Student: How does a binder grip a site where greasy aromatic side chains sit among charged groups and exposed backbone? The target is a type II toxin-antitoxin system PemK/MazF family toxin from Ferruginivarius sediminum, and its partner is a helical minibinder of 94 residues.

Target: MIYREWDIVVVPFPFADQNRSKRRPALVISPPALTERYGLYWLLQITSAKNHGWADDVPIEDMNAAGLPAPSVVRIPKLATVDEPVILDRKGRLAERDREAVAKVLLRYWPIANRV

Starting binder: YLDRFLEIAADFMRRVQSARSEEEVIEVIRETLEKHGLEHLIDEVIARFRELLPLQRRLGAHEDGEAAEAQRLQSAGDFAFMAIVFKYLAEAAQ

This is the structural model for those sequences.
Amino acid sequence: MIYREWDIVVVPFPFADQNRSKRRPALVISPPALTERYGLYWLLQITSAKNHGWADDVPIEDMNAAGLPAPSVVRIPKLATVDEPVILDRKGRLAERDREAVAKVLLRYWPIANRV
Amino acid sequence: YLDRFLEIAADFMRRVQSARSEEEVIEVIRETLEKHGLEHLIDEVIARFRELLPLQRRLGAHEDGEAAEAQRLQSAGDFAFMAIVFKYLAEAAQ
Repeated sequence: MIYREWDIVVVPFPFADQNRSKRRPALVISPPALTERYGLYWLLQITSAKNHGWADDVPIEDMNAAGLPAPSVVRIPKLATVDEPVILDRKGRLAERDREAVAKVLLRYWPIANRV
Repeated sequence: YLDRFLEIAADFMRRVQSARSEEEVIEVIRETLEKHGLEHLIDEVIARFRELLPLQRRLGAHEDGEAAEAQRLQSAGDFAFMAIVFKYLAEAAQ
């Protein structure tokens, strides 16, 4: 298992774009069992804080731990499921305070996060 | 029930990766739920998918092309499938 829960990774965007002309950061939220048994990752889109604020966007406070060069938010409703080869690189990992903030909002959309 | 949920969810998610239209996602929902003995959830999952698809389109409205639309379809499908199936299996386990 190359990537872990709470890793910040880089994916092509859109994920099916074989040209890989665009890249976006994303947050790994999949439990280990999904990846180890089925080779899948659950990712949440990360986008610039300058984009309009959805009520459930979660700002990332520790940008250095996340490996992100500019203010960013986790856009909780923008879920993607990908196979491991789709993930291009790892940029960092969320600090614990940012994990707590994400988990709090994620539970409203995704009850499984409370159970892993 | 968590192991059963992950098996069913992974099966759906692998199948839906090739879907390119609303109808193809609906067929994957139906086929996957029938395979796993969850036929009674088909209508509810389809209804939730149809509710979520406009949200995914709004969140990515500036993103164009077939690949962007495929991602919207897959995201709405994944959300709908997991929300309904997880809730059912968790409640049944009580």

Tutor: It has to cover nonpolar surface while giving buried polar groups a partner in place of water. All structures and binding changes here are predictions, not measurements. Each design is compared with the parent, the best binder so far, and a substitution is carried forward only if it comes out ahead.

Student: Binder R58, in helix 3, only grazes target W54. What does R58→E do?

Tutor: It is predicted to be tolerated. The glutamate finds no lasting contact, so the charge reversal probably happens too near the edge to matter.

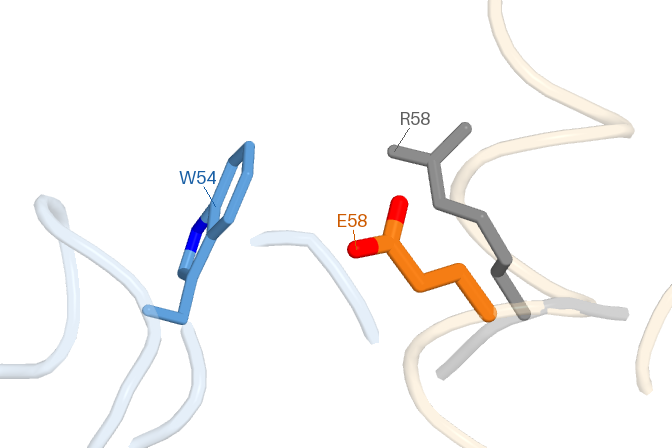
R58→E beside target W54, with the old side chain gray, the new one orange and target residues blue. Only one of the repeated predictions is pictured each time, with dashes for its possible hydrogen bonds; the text follows the consensus of the predictions, so the two can differ.

Student: In helix 4, F86 rests against target I112. What about F86→Q?

Tutor: This design comes out ahead in the prediction and becomes the parent. Glutamine still touches I112, and both packs against and hydrogen-bonds to target W110. Binder F5 and A83 also gain contacts with target W42 and W110, respectively. The amide may help by offering a polar partner that a phenyl ring cannot.

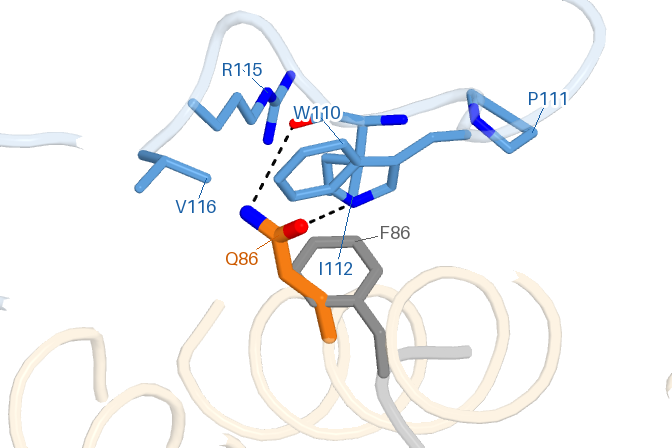
F86→Q with target W110, P111 and I112.

Student: On the same helix, F79 touches target P77, L79, L106, Y109 and W110. How does F79→M fare?

Tutor: It is more likely to bind, by the model, so the parent now carries F79→M/F86→Q. Methionine keeps only target L79, Y109 and W110. A flexible chain may settle more comfortably there, though the contacts alone don't explain the gain.

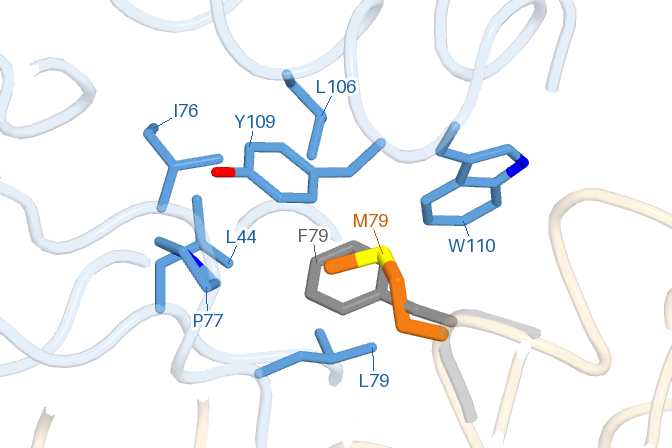
F79→M among target P77, L79, L106, Y109 and W110.

Student: L6, in helix 1, lies against target A33, L34 and W42. And L6→M?

Tutor: The prediction puts it level with the parent. Methionine retains A33 and L34 but not W42, which suggests some latitude in this hydrophobic contact.

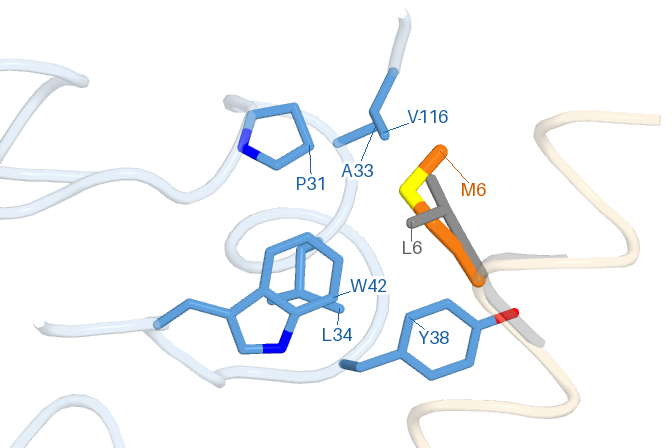
L6→M near target A33, L34 and W42.

Student: L55, in helix 3, meets target W54, P77 and Y109. What happens with L55→W?

Tutor: That substitution is predicted to be damaging. Tryptophan reaches the two aromatics but loses P77, and binder F5 parts from target W110. The broad ring probably fits this space less well than leucine.

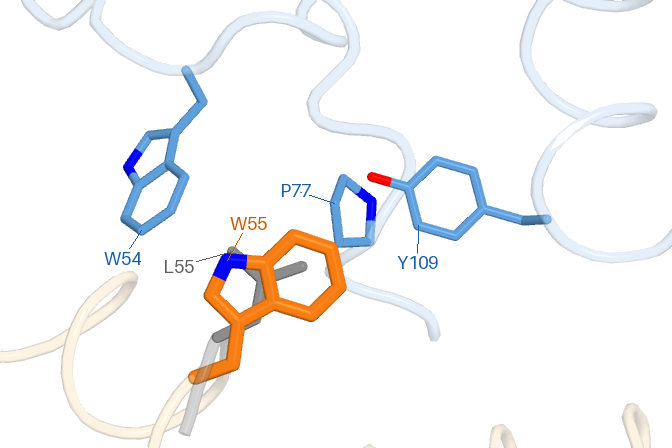
L55→W with target W54, P77 and Y109.

Student: One turn along, L59 contacts target W54, R75, P77 and K78. What about L59→W?

Tutor: It comes out behind in the prediction. Only W54 and P77 remain in contact, while binder L55 loses both of them and binder S75 loses its hydrogen bond to the P77 backbone. The extra bulk seems to disturb its neighbors.

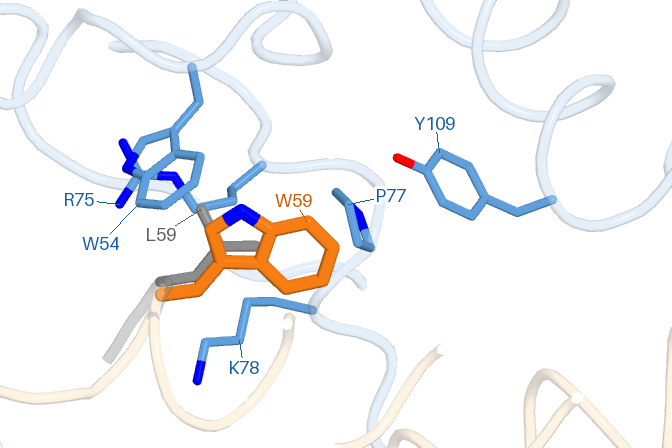
L59→W with target W54, R75, P77 and K78.

Student: R48, also in helix 3, just brushes target R108 and Y109. Does R48→M matter?

Tutor: By the model, this design is less likely to bind. Methionine has no stable contact with the target. Among the shifts elsewhere, binder E63 switches its salt bridge from target R24 to K78, and binder Q56 loses a backbone hydrogen bond to K78. Nothing at position 48 itself explains the drop.

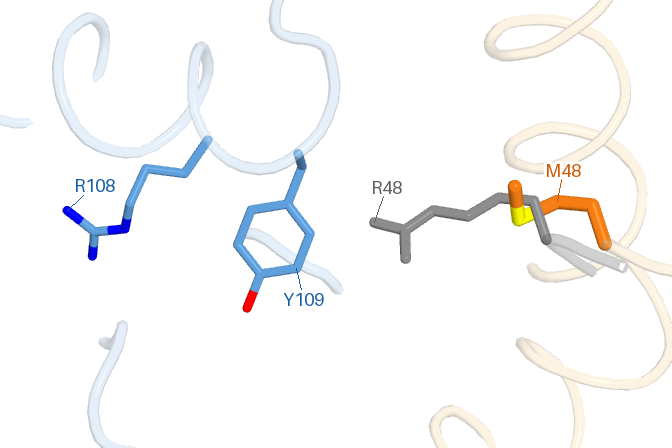
R48→M near target R108 and Y109.

Student: Q71, in helix 4, lies on target F13 and F15. What does Q71→L give?

Tutor: A tie in the prediction. Leucine touches the same rings, so glutamine may already cover them adequately.

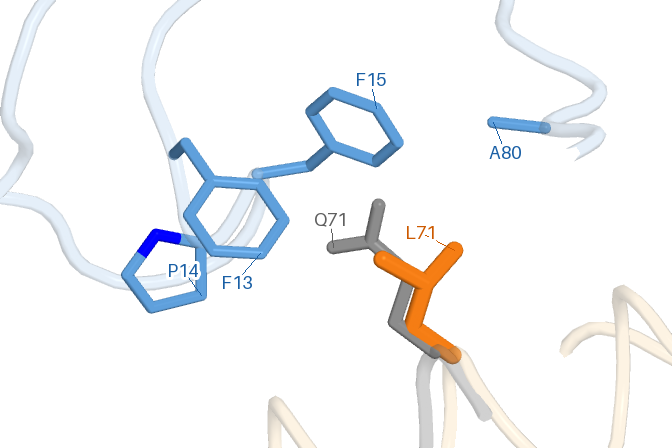
Q71→L beside target F13 and F15.

Student: At the binder's N-terminus, Y1 hardly reaches target R115. And Y1→R?

Tutor: The design is about as likely to bind as the parent, by the model. Arginine makes no persistent contact, as might be expected at a loose chain end.

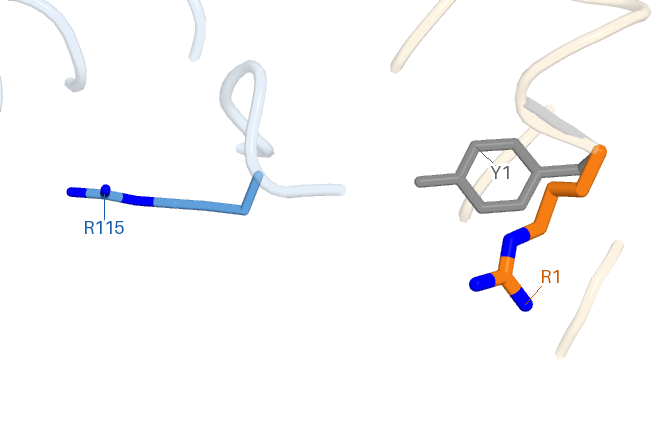
Y1→R near target R115.

Student: Binder M79 sits against target L79, Y109 and W110. How about M79→L?

Tutor: It is predicted to be tolerated, and methionine stays. The new leucine touches target P77 and L79, giving up the aromatics. This patch apparently accepts more than one packing arrangement.

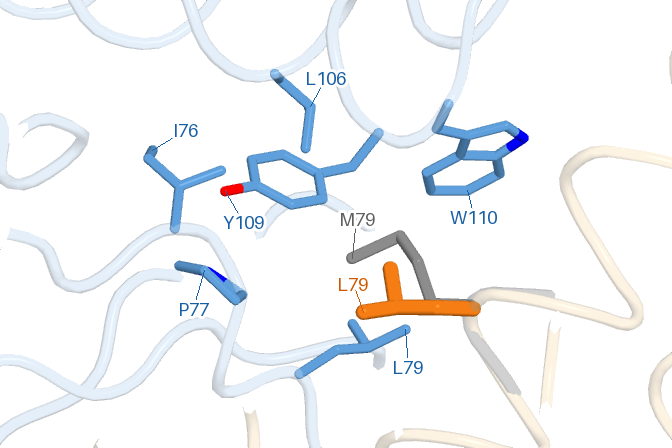
Binder M79→L among target P77, L79, Y109 and W110.

Student: S75, in helix 4, hydrogen-bonds to the backbone of target P77 and L79. What follows from S75→R?

Tutor: This design comes out far behind in the prediction. Both hydrogen bonds vanish, and arginine presses against target K78 and L79, bringing its positive charge near the lysine's. Crowding, repulsion and unpaired backbone probably all contribute.

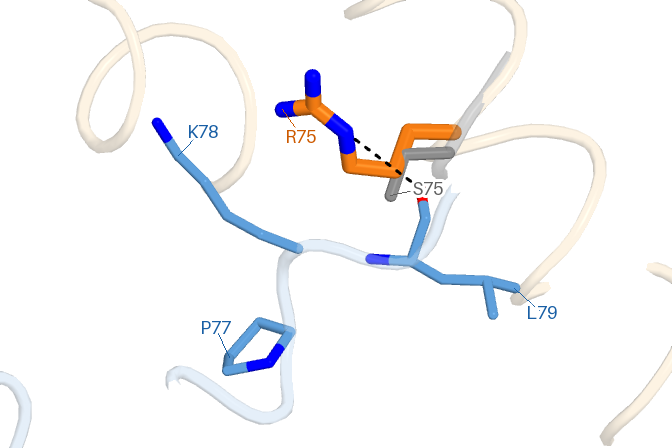
S75→R with target P77, K78 and L79.

Student: In the current parent, R58 leans on target W54. What about R58→M?

Tutor: It comes out even in the prediction, with methionine also lying against W54. Since glutamate is tolerated without that contact, the position seems to contribute little.

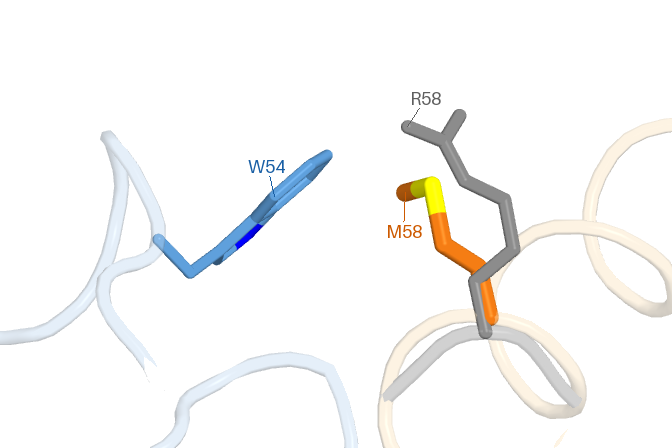
R58→M beside target W54.

Student: Back at R48, with its glancing approach to target R108 and Y109, what does R48→F do?

Tutor: Phenylalanine is predicted to be damaging, and it gains no firm hold on the target. Both hydrophobic replacements fall behind, so perhaps this position prefers a polar residue, but the contacts leave the cause unclear.

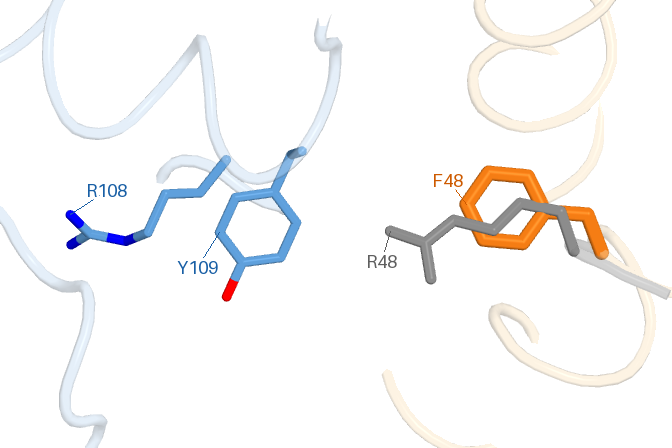
R48→F near target R108 and Y109.

Student: E63, in a binder loop, touches target F13 and forms a salt bridge with target R24. And E63→N?

Tutor: The model finds it no more or less likely to bind. Asparagine keeps F13 and drops the salt bridge, suggesting that the charge pair is dispensable.

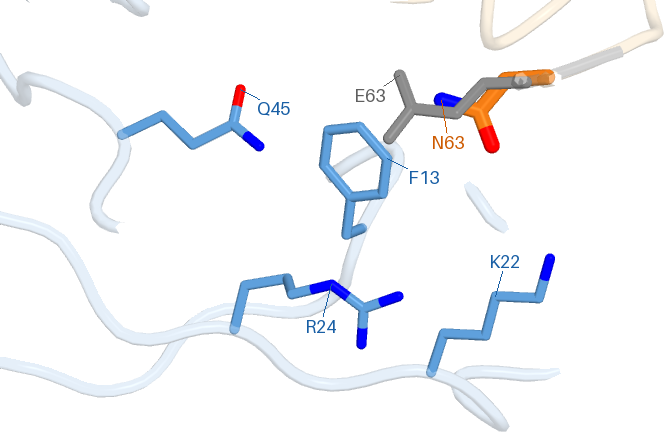
E63→N with target F13 and R24.

Student: A67, in helix 4, contacts target P14. How does A67→F compare?

Tutor: It is predicted to be neutral. The ring extends over target P14, A16 and D17, but binder Q56 and S75 each lose a hydrogen bond. The gains and losses may cancel.

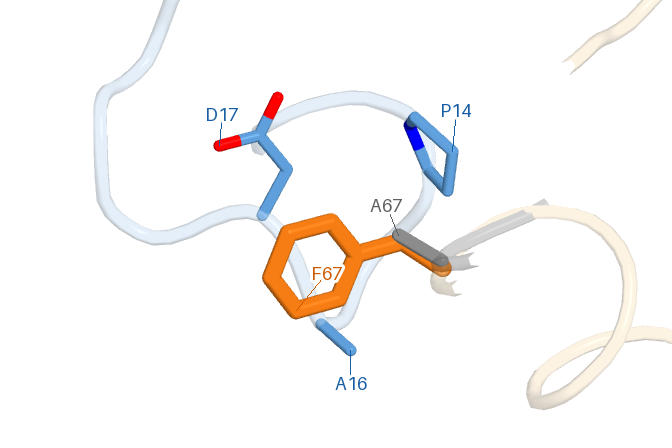
A67→F with target P14, A16 and D17.

Student: M13, in helix 1, packs against target W42 and T81, both in strands. What about M13→N?

Tutor: That is predicted to be advantageous, making M13→N/F79→M/F86→Q the parent. Asparagine touches target L40 and T81 and hydrogen-bonds to W42. Tryptophan has a ring NH that can donate a hydrogen bond, and pairing it plausibly outweighs a little packing lost elsewhere.

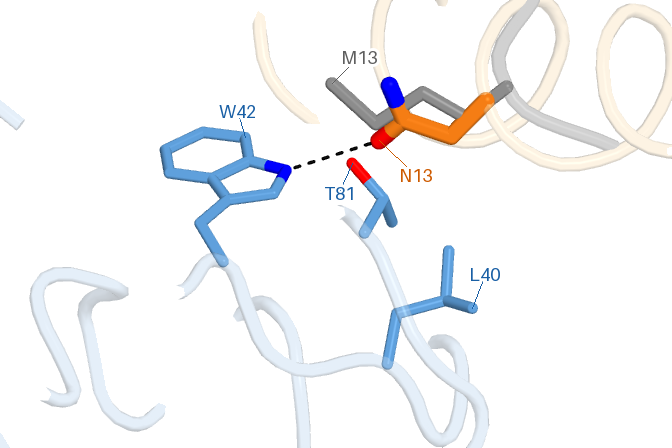
M13→N with target L40, W42 and T81.

Student: Nearby, A10 rests on target Y38. What happens with A10→L?

Tutor: The design is less likely to bind, by the model. Leucine adds target L34 and L40, but binder N13 loses its hydrogen bond to W42, and binder R14 its bond to the Y38 backbone. Alanine probably lets the helix sit where those bonds can form.

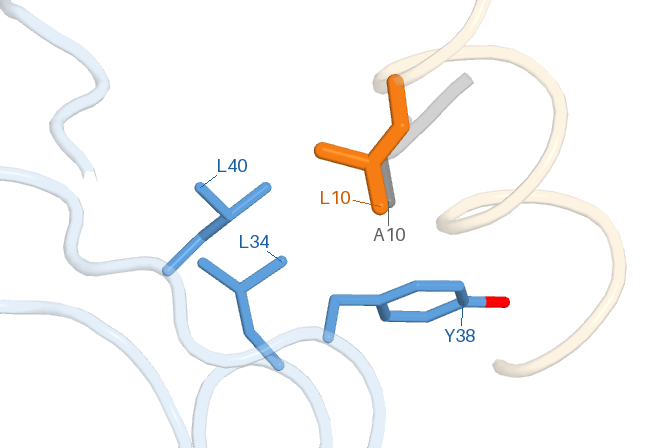
A10→L among target L34, Y38 and L40.

Student: Q86 hydrogen-bonds to target W110 and the backbone of target I112, and also packs against I112. And Q86→M?

Tutor: It falls behind in the prediction. Methionine touches target P111 and I112 but makes neither bond. Glutamine outdoes both phenylalanine and methionine here, which points to its polar end as the useful part.

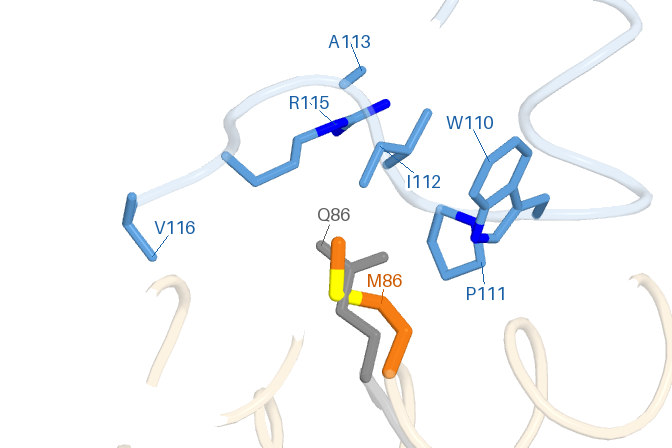
Q86→M with target W110, P111 and I112.

Student: Binder M79 still contacts target L79, Y109 and W110. What does M79→Y do?

Tutor: It is predicted to be tolerated, leaving the parent unchanged. Tyrosine keeps those contacts, adds target P77 and L106, and hydrogen-bonds to the backbone of target I76, while binder helix 3 loses some packing. A ring can therefore fit, and its hydroxyl may offset whatever disadvantages phenylalanine.

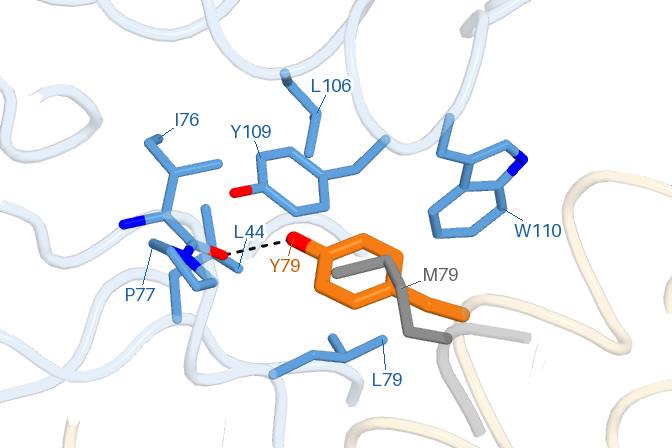
M79→Y among target I76, P77, L79, L106, Y109 and W110.

Student: Which design is best overall?

Tutor: M13→N/F79→M/F86→Q comes out far ahead of the starting binder in the prediction, and its interface is modelled with confidence.

Final binder: YLDRFLEIAADFNRRVQSARSEEEVIEVIRETLEKHGLEHLIDEVIARFRELLPLQRRLGAHEDGEAAEAQRLQSAGDMAFMAIVQKYLAEAAQ

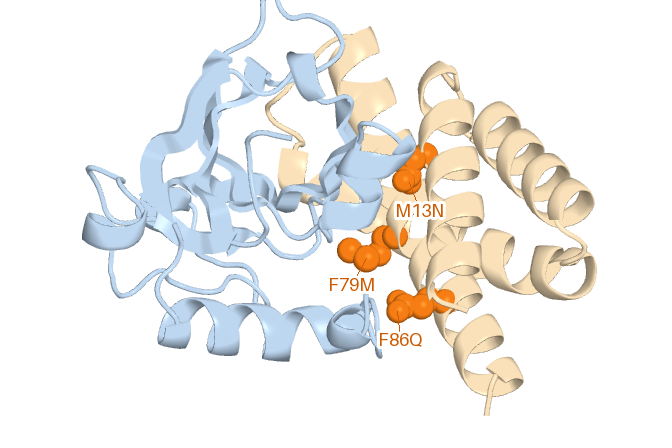
The whole final complex, with the target pale blue, the binder pale orange and the side chains changed by M13→N/F79→M/F86→Q as orange spheres.

Student: So what does this target want from a binder?

Tutor: The predictions favor a hydrophobic face with well-placed hydrogen bonds. Amides at binder positions 13 and 86 pair with target W42 and W110. At binder position 79, methionine, leucine or tyrosine covers the patch around target L79 about equally well, and leucines at binder 55 and 59 suit target W54 and P77. Small residues are favored where the chains approach closely: binder A10 against target Y38, and binder S75 bonding to the target backbone.

The modelled interface also uses binder F5 and M82 against target W42 and W110, and polar links from binder D3, R14, Q56 and D78 to target R37, D83, K78 and T81, respectively, though no substitution tests these. Binder positions 1, 6, 58, 63, 67 and 71 accept the replacements tried without benefit.

The predictions disfavor tryptophan at binder 55 or 59, leucine at 10, hydrophobic residues at 48 or 86, and most of all arginine at 75, beside target K78. They favor side chains that fit the available space and preserve the hydrogen bonds around them.